# Trial by Trial: Binder Substitutions Against a DUF2344 Domain-Containing Protein

The target is the DUF2344 domain-containing protein from Pseudothermotoga.

Target sequence: MFAIVRYKKYGLIRFLSAIETSNAIERNLRRSGLPLIMTEGFHQKVKVSYLDPVPTGVINLALYVRIAFKNKVEALNKLKRTSLCGLYPVKLWWTEMNMNRLVTSYEFRLIIPKSSVDISRYDEEKPLEVPEKRKYGLVKDFFHQVSFDFKGDFAVIKYLQPKDKMVHAKYLYESILNRRDGFLLIECTEAFCNERPLSEILEESSWDTEC

Starting binder: KEESYEKLKEKFRERFPDIFEYIKTNDLSDKEKFVLLEFIIDKAHELKDEIESSDEALDAFVDILDEKN

The two are predicted to dock like this:
């Protein structure tokens, strides 16, 4: 049977690579004493799967992990007790769902000093080229539903990226920067299945939920 | 949600009184405001046993800055 666990990855831990992050999650799982299904073969690992990785340095609040269990147990509190600071399991759903087949996009928010940007320079029709990843198009092809808000002295920019069109956030914000101070923070806030948050779908489809 | 926001603000005032005093007694540059915001966001995630974006932490920090004025 399967459960999906939503981790948050924050603080200095956000600088771990995707591989280092998966290793840390596997260690959390192994140390928890839970009835885990292991992979077969020479090097047995916990049977887990992940959504698409986000760039190193991004706060990931949508780090969903699908875990194979031998049986249902009270798992979340044990995972919390053995978790690494900055890589924390917040919610668990018992479900057979394969989230990788459903997720179509990821939601991000960028926080930057208001004085560093001029949002009137934003042009969704601007060409965007990432030759090393063979990705070409317009800004609007890679960054969907871009919205701008101001909260005190900060600009907050929200957007969606289709999973097959993910590129570095710099291709959005560099065109609107009027300063090179380099202070910005990026969060991945949710995964979406078309127009619906994955957490909402999990809440509706799971037969049990741990908080 | 309003209770969660107010509870977060109170935890920050209790846990990090030196930061609040520094904010009250100094004119902060945009750079200093951003560094403090990043710290507050990091600590909000550490203090909260739930998934939320940084909206509440950002709003709380902006409110603290506005109370100075």
């Amino acid at each position: 049977m399967f459960a999906i666990v939503r981790y948050k990855k924050y603080g200095l831990i956000r600088f771990l690579s995707a591989i280092e992050t998966s290793n840390a999650i596997e260690r959390n799982l192994r140390r928890s004493g839970l009835p885990l299904i292991m992979t077969e073969g020479f090097h047995q690992k916990v049977k887990v799967s992940y959504l698409d990785p986000v760039p190193t340095g991004v706060i990931n609040l949508a780090l969903y992990v699908r875990i194979a269990f031998k049986n249902k147990v009270e798992a979340l509190n044990k995972l919390k007790r053995t978790s690494l600071c900055g890589l924390y399991p917040v919610k668990l759903w018992w479900t057979e769902m394969n989230m990788n087949r459903l997720v179509t996009s990821y939601e991000f928010r960028l926080i930057i000093p208001k004085s560093s940007v001029d949002i009137s320079r934003y042009d969704e029709e601007k060409p965007l080229e990432v030759p090393e990843k063979r990705k070409y198009g317009l800004v609007k092809d890679f960054f969907h539903q871009v919205s701008f808000d101001f909260k005190g002295d900060f600009a907050v920019i929200k957007y969606l990226q289709p999973k097959d069109k993910m590129v570095h956030a710099k291709y959005l914000y560099e065109s609107i920067l009027n300063r090179r101070d380099g202070f910005l923070l990026i969060e991945c806030t949710e995964a979406f299945c078309n127009e619906r948050p994955l957490s909402e779908i999990l809440e509706e489809s799971s037969w049990d939920t741990e908080c | 949600k309003e209770e969660s926001y107010e509870k977060l603000k109170e935890k920050f005032r209790e846990r990090f009184p030196d930061i609040f005093e520094y904010i009250k007694t100094n004119d902060l540059s945009d750079k200093e405001k951003f560094v403090l915001l990043e710290f507050i966001i990091d600590k909000a995630h550490e203090l909260k046993d739930e998934i939320e974006s940084s909206d509440e932490a950002l709003d709380a920090f902006v409110d603290i800055l506005d109370e100075k004025n």

Every structure and every outcome below is computed; nobody has measured binding for any of these designs.

## Trial 1: F34L, E46L and L58Y

What happens when the binder's helix 3 takes F34L and E46L while its helix 4 takes L58Y?

The variant ranks far lower, and the starting design stays the running best. In that design, the binder's F34 packs against the target's I111, P113, F154, F183, L184 and L185, its E46 against Y10, and its L58 against K151 and F154. The model finds no trustworthy placement for the variant, so its new contacts are unknown. Leucine's smaller, non-aromatic side chain may fill the F34 site less well, but three changes share the blame.

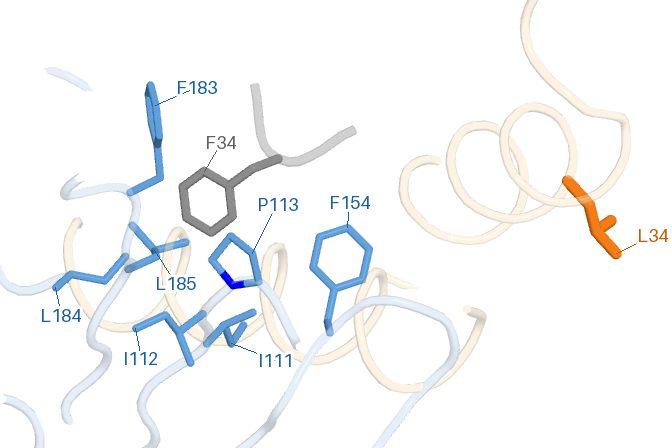
F34L with the variant laid onto the earlier design's pose, old side chain gray, new one orange, and the target's I111, I112, P113, F154, F183, L184 and L185 blue. Throughout, dashed lines are the polar contacts of just the one model drawn; the description keeps to bonds found in a majority of the models.

## Trial 2: E38L, D49E and D55E

How does the binder fare with E38L in helix 3, D49E in the loop before helix 4, and D55E in helix 4?

It ranks far higher and becomes the running best. At position 38, a salt bridge with the target's R14 gives way to packing on L185. E49 keeps D49's salt bridge with K80 and its contacts with Y88, and adds a backbone H-bond to K8. E55 keeps the salt bridges with R109, K151 and K158 and now packs on K151, though it sits near the like-charged D149. The longer acids probably suit this basic surface, but the trial cannot divide the credit among the three.

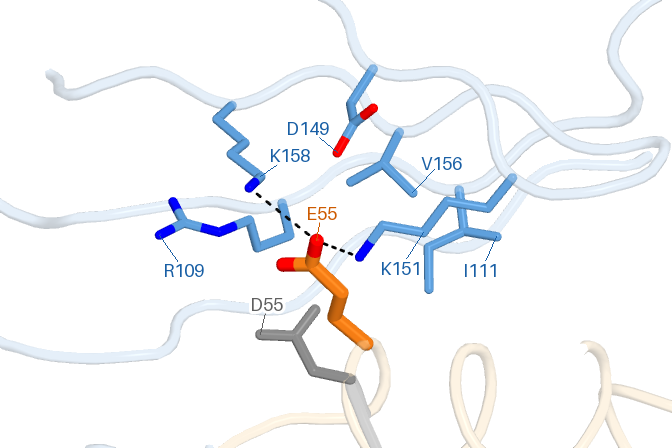
D55E beside the target's R109, I111, D149, K151, V156 and K158.

## Trial 3: L38F, H45W and E49L

Can larger aromatics at 38 and 45 in helix 3 combine with an uncharged leucine at loop position 49?

The combination ranks far lower, so the running best stands. There, the binder's L38 packs on the target's L185, and H45 packs on Y10 and L61 while its backbone bonds to K8. E49 pairs with K80 and bonds to Y88. The variant's pose is too uncertain to show what replaces these contacts. One likely cost is charge: leucine cannot form a salt bridge with K80.

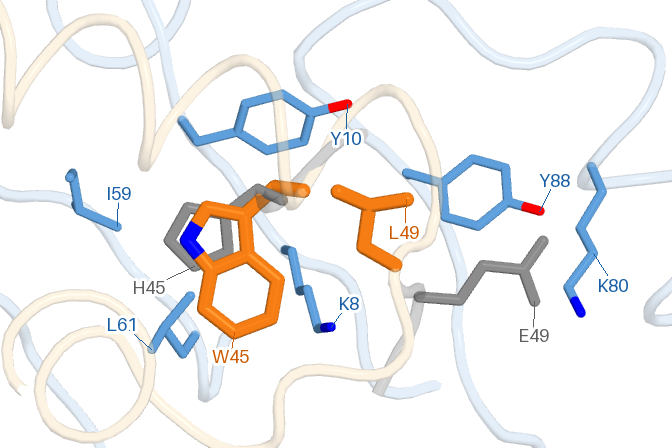
H45W and E49L beside the target's K8, Y10, I59, L61, K80 and Y88.

## Trial 4: F34A, V35F and V62H

What if bulk moves from 34 to its helix 3 neighbor, with F34A and V35F, while helix 4 takes V62H?

This variant ranks far lower and is not carried forward. In the running best, the binder's F34 reaches the target's I111, I112, P113, F154, F183 and L184, V35 packs on F183, and V62 on G152. No dependable pose emerges for the variant. Alanine is much smaller than phenylalanine, which probably leaves the F34 site underfilled, although the other two changes may also hurt.

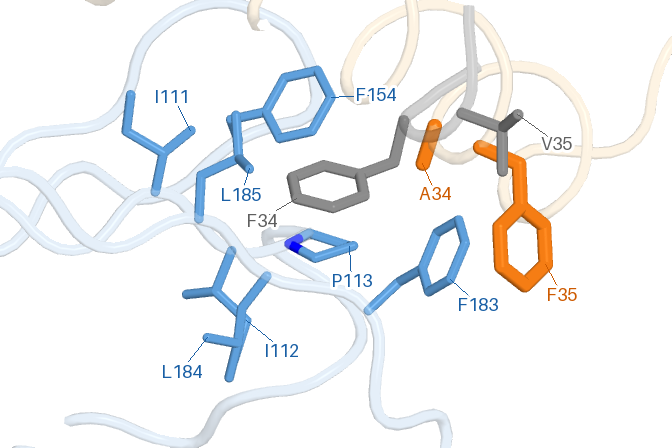
F34A and V35F beside the target's I111, I112, P113, F154, F183, L184 and L185.

## Trial 5: L37W and L58V

Does it help to enlarge position 37 in helix 3 while trimming position 58 in helix 4?

Far lower is where this pair ranks, and the running best is unchanged. Yet the new side chains do make contact: W37 keeps the target's F154 and adds I111 and L185, while V58 keeps F154 but exchanges K151 for I111. Elsewhere, the binder's D30 loses P113 and its K31 loses a salt bridge with D181. Tryptophan's bulk may shift the helix, but the contacts alone do not explain so large a drop.

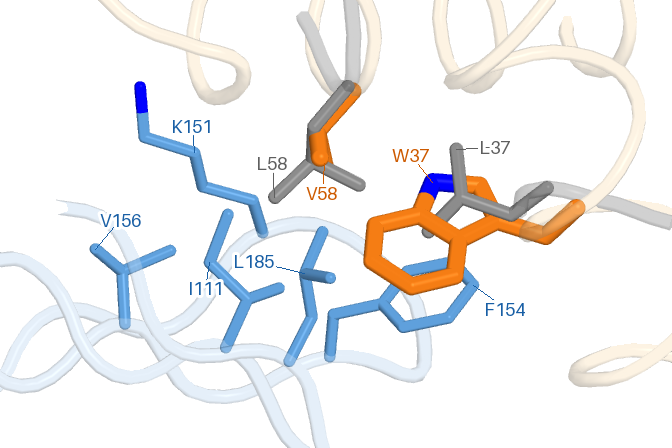
L37W and L58V beside the target's I111, K151, F154, V156 and L185.

## Trial 6: L38A and E49R

How does the binder respond to a smaller side chain at 38 in helix 3 and a reversed charge at 49 in the loop?

It ranks lower, leaving the running best in place. A38 holds no lasting contact with the target, whereas L38 packs on L185. R49 still packs on the target's Y88 but loses the H-bond to it, the salt bridge with K80 and the backbone H-bond to K8. Putting a positive side chain near the positive K80 is a plausible cost, though L38A may contribute as well.

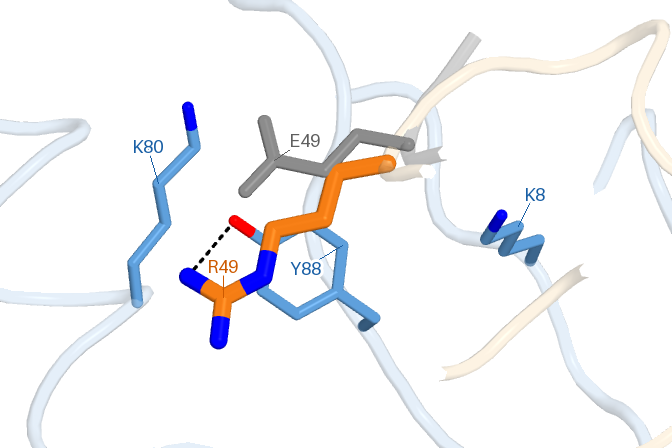
E49R beside the target's K8, K80 and Y88.

## Trial 7: F34L and E46R

With leucine at 34 and arginine at 46, both in helix 3, where does the design rank?

Far lower, so neither substitution is kept. L34 still packs on the target's P113, F154, F183 and L184 but no longer touches I111 or I112. R46 keeps Y10 and adds C85. The binder's K31 also loses its salt bridge with D181, and I41 its packing on L185. Leucine's smaller size fits the loss of contacts at 34, but E46R is not ruled out as a cause.

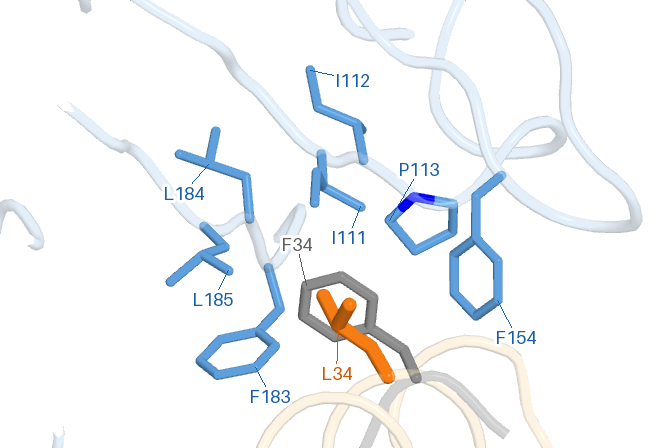
F34L beside the target's I111, I112, P113, F154, F183, L184 and L185.

## Trial 8: I64L

What does a change between two similar hydrophobic side chains do at position 64 in helix 4?

The single substitution ranks higher, and I64L joins the running best. Neither I64 nor L64 has a steady contact with the target. Elsewhere, the binder's S53 gains an H-bond to the target's E187, while E55 stops packing on K151. Any benefit is probably indirect, perhaps through the binder's own packing; the contacts do not settle it.

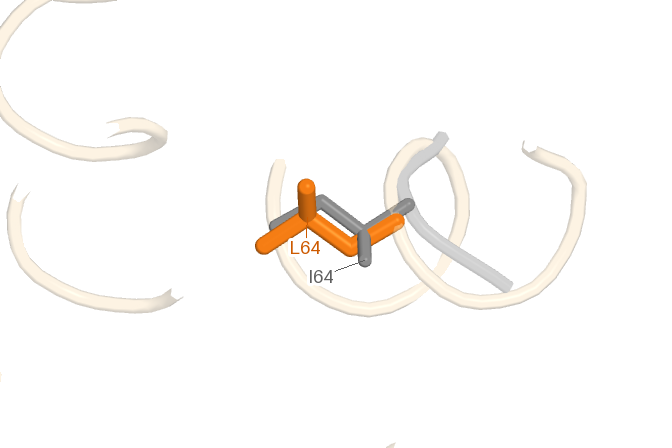
I64L, with no target residue close enough to be drawn.

## Trial 9: D30Q and S54A

Can D30 in helix 3 lose its charge and S54 in helix 4 lose its hydroxyl?

Predicted rank falls far below the running best, which stays. Q30 keeps the H-bond to the target's S115 and adds packing on P113. A54 keeps only the backbone H-bond to E187, because alanine has no polar group to replace serine's side-chain bond. That loss may matter, but D30Q changes at the same time and the binder's V35 also loses F183.

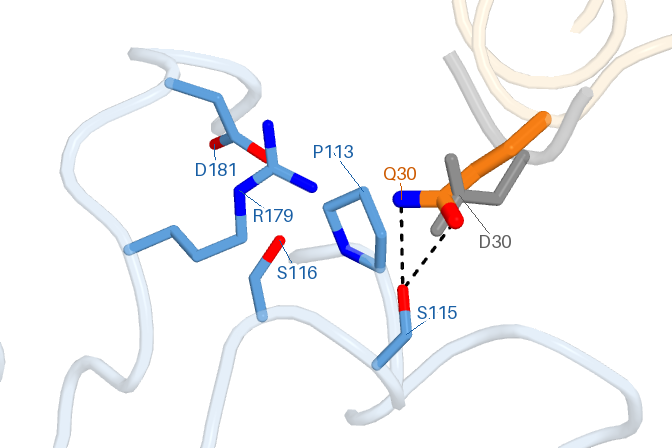
D30Q beside the target's P113, S115, S116, R179 and D181.

## Trial 10: E46F, E49W and E55W

What if three acids, at 46 in helix 3, 49 in the loop and 55 in helix 4, all become aromatic?

The result ranks lower, and the running best keeps all three acids. F46 trades the target's Y10 for C85, and W49 only grazes K8, losing K80 and Y88. W55 touches more residues than E55 and bonds to the backbone of L110, but gives up salt bridges with R109, K151 and K158. Added contact area seemingly fails to repay the lost charge pairing, though no single change is isolated.

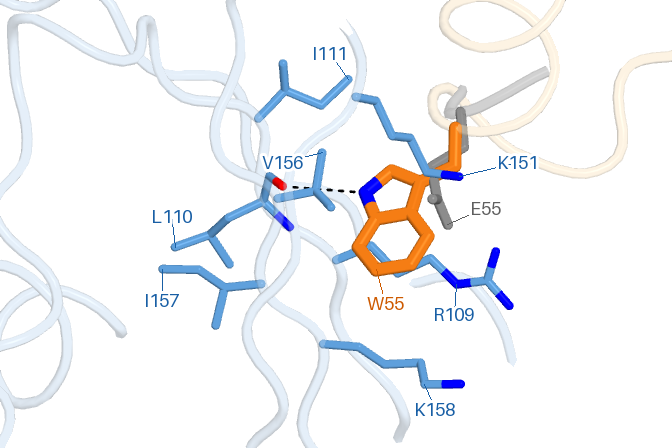
E55W beside the target's R109, L110, I111, K151, V156, I157 and K158.

## Trial 11: L38Q and D59P

Will the binder accept a polar side chain at 38 in helix 3 and a proline at 59 in helix 4?

It ranks far lower; the running best carries on. There, L38 packs on the target's L185, and D59 forms a salt bridge with K151. The variant has no pose reliable enough to read. Proline generally fits poorly within a helix, which may be part of the trouble, but L38Q could also be responsible.

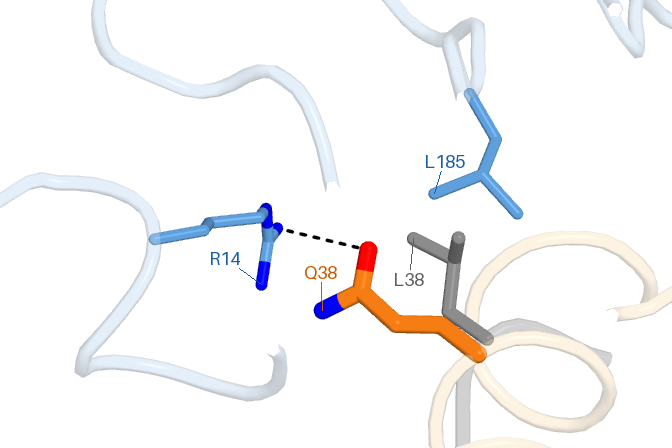
L38Q beside the target's R14 and L185.

## Trial 12: K31E and E52K

What follows when charge is reversed at 31 in helix 3 and at 52 in the loop?

The pair ranks higher and becomes the running best. K31 forms a salt bridge with the target's D181; E31 forms one with R179 instead, and both pack on F183. At 52, either side chain lies only at the fringe of L61 and T189. Since each charge at 31 finds an opposite partner, the contacts do not show why the new arrangement is favored, or which substitution deserves credit.

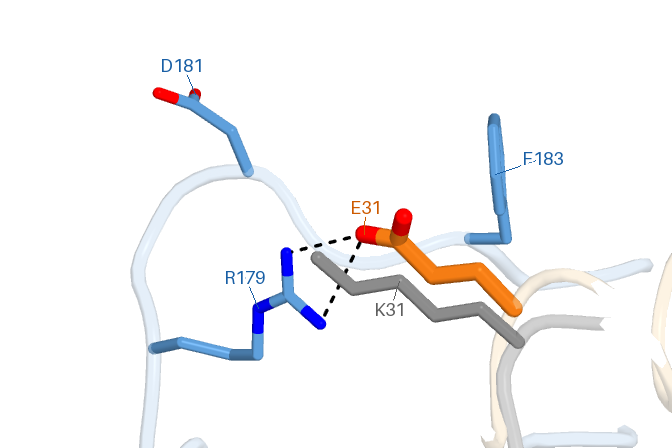
K31E beside the target's R179, D181 and F183.

## Trial 13: E31D

Does shortening the acid at 31 in helix 3 make a difference?

Hardly: the variant ranks about level with the running best, which is retained. D31 keeps both the salt bridge with the target's R179 and the packing on F183. At this position, negative charge seems to matter more than side-chain length.

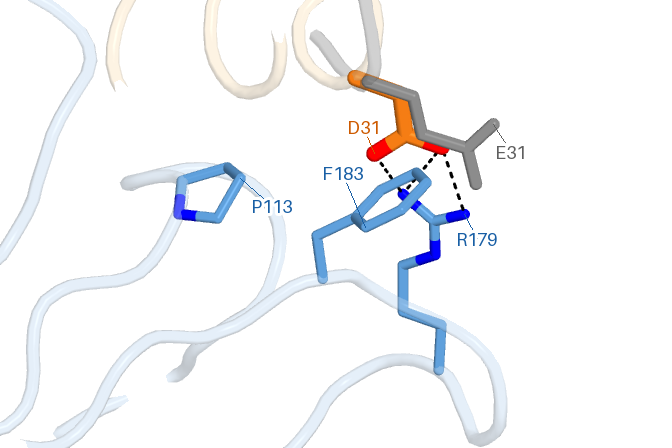
E31D beside the target's P113, R179 and F183.

## Trial 14: E49Y

Can a tyrosine alone take over from the acid at loop position 49?

The model ranks it far lower, so E49 remains. Y49 keeps the backbone H-bond to the target's K8 but loses the salt bridge with K80 and both contacts with Y88. Nearby, the binder's S53 and S54 lose H-bonds to E187. With no other substitution involved, the drop belongs to E49Y, and tyrosine's lack of negative charge is a likely reason.

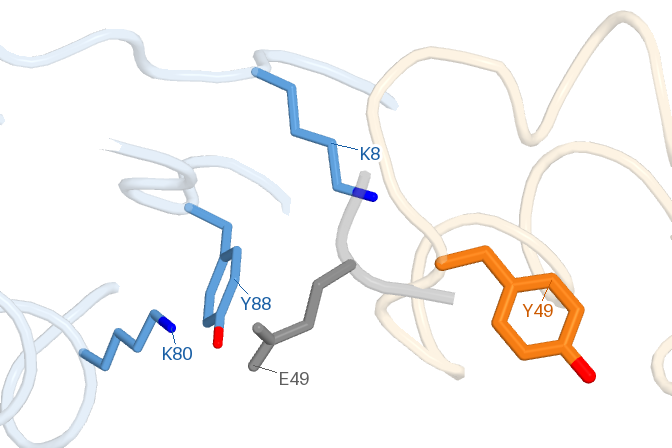
E49Y beside the target's K8, K80 and Y88.

## Trial 15: F61N

What does replacing an aromatic side chain with a small polar one do at 61 in helix 4?

F61N ranks far lower, and the running best holds. F61 packs on the target's F154, while the variant's placement is too doubtful to interpret. Asparagine is smaller and polar, so it probably cannot replace that aromatic packing.

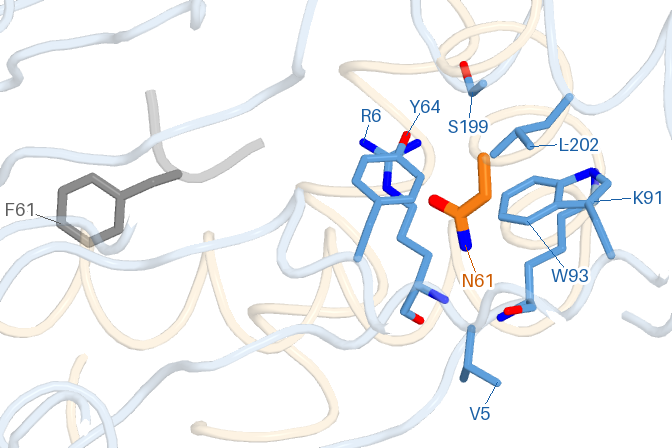
F61N with the variant laid onto the earlier design's pose, near the target's V5, R6, Y64, K91, W93, S199 and L202.

## Trial 16: I41L

Are isoleucine and leucine interchangeable at 41 in helix 3?

Not by this prediction: I41L ranks far lower and is dropped. I41 packs on the target's L185, but the variant yields no pose worth trusting. The two side chains are equally hydrophobic and differ mainly in branching. Shape may therefore matter here, though the contacts cannot confirm it.

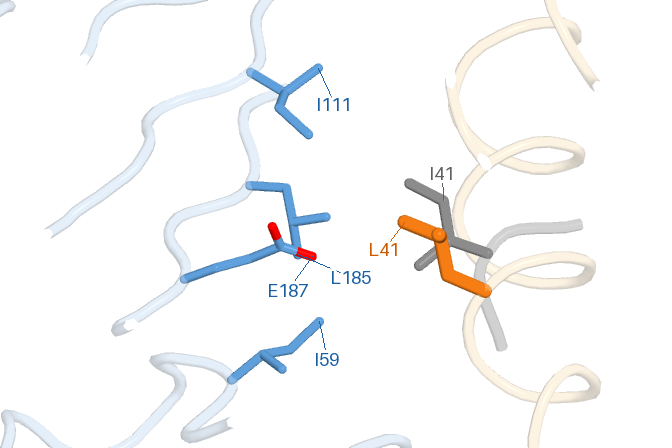
I41L beside the target's I59, I111, L185 and E187.

## Trial 17: E49R and S54A

How does reversing the loop charge at 49 combine with removing the hydroxyl at 54 in helix 4?

Together they rank far lower, and the running best is untouched. R49 retains only packing on the target's Y88, losing K8 and K80. A54 merely skims R109 and E187, with both of S54's H-bonds to E187 gone. Arginine's positive charge is poorly matched to K80, but the two substitutions' effects cannot be separated.

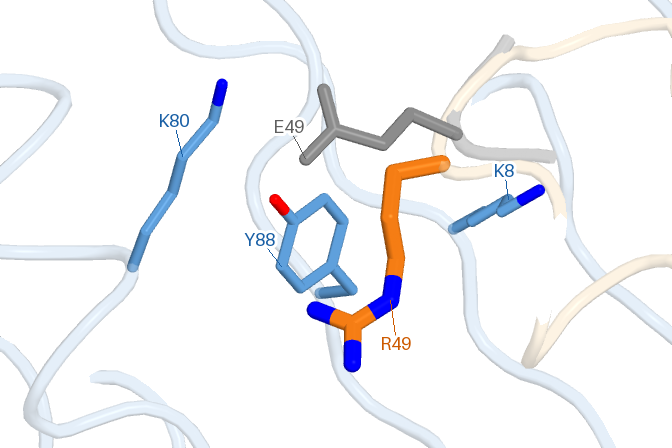
E49R beside the target's K8, K80 and Y88.

## Trial 18: K33F, E46W and S53M

What if bulky hydrophobic side chains replace K33 and E46 in helix 3 and S53 in the loop?

This triple ranks far lower and is not adopted. The running best has K33 in a salt bridge with the target's D153, E46 packing on Y10, and S53 bonding to E187. The variant's pose is not clear enough to show new contacts. Phenylalanine cannot pair with D153's charge, which may explain part of the fall.

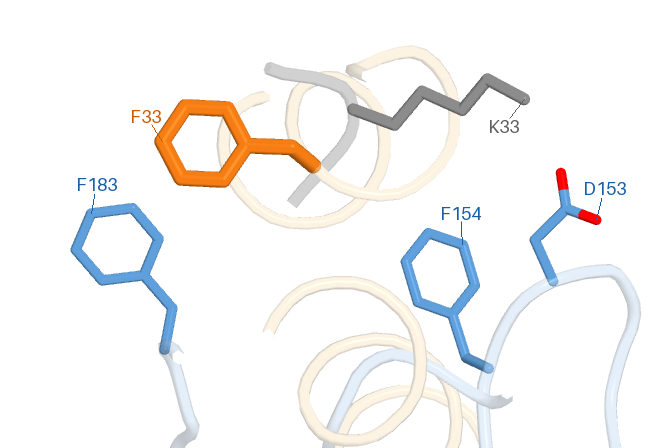
K33F with the variant laid onto the earlier design's pose, near the target's D153, F154 and F183.

## The overall best

The overall best is the design reached in trial 12. It differs from the start by K31E, E38L, D49E, E52K, D55E and I64L, and is predicted to rank far higher.

Final binder: KEESYEKLKEKFRERFPDIFEYIKTNDLSDEEKFVLLLFIIDKAHELKEEIKSSEEALDAFVDLLDEKN

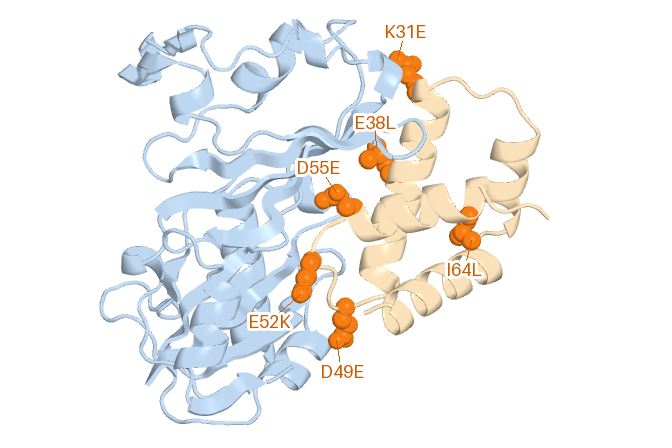
The whole final complex, with the target pale blue, the binder pale orange, and the side chains that differ from the start shown as orange spheres.

## What this target wants from a binder

The predictions favor a hydrophobic core from helices 3 and 4, framed by well-placed charges. F34 sits at its center, against the target's I111, I112, P113, F154, F183, L184 and L185. Leucine and alanine both accompany large drops there, though always alongside other changes. F61 and I41 have firmer support, since F61N and I41L each fail to keep rank alone. At 38, leucine is favored over alanine, glutamine and phenylalanine, but again only in combinations.

Around that core, the target's basic residues call for acids. E49, facing K80 and Y88, is the best supported: tyrosine alone ranks far lower, and leucine, arginine and tryptophan fall in combinations. E55 faces R109, K151 and K158, and its replacement by tryptophan belongs to a trial that ranks lower. At 31, either acid can pair with R179. K33 offers the opposite charge to D153, and S54 bonds to E187; keeping both is the cautious choice, as their losses were never tested alone.

The predictions advise against giving up paired charges for aromatic bulk, placing positive charge beside K80, or shrinking F34. They also show that contacts are an incomplete guide: I64L ranks higher without touching the target.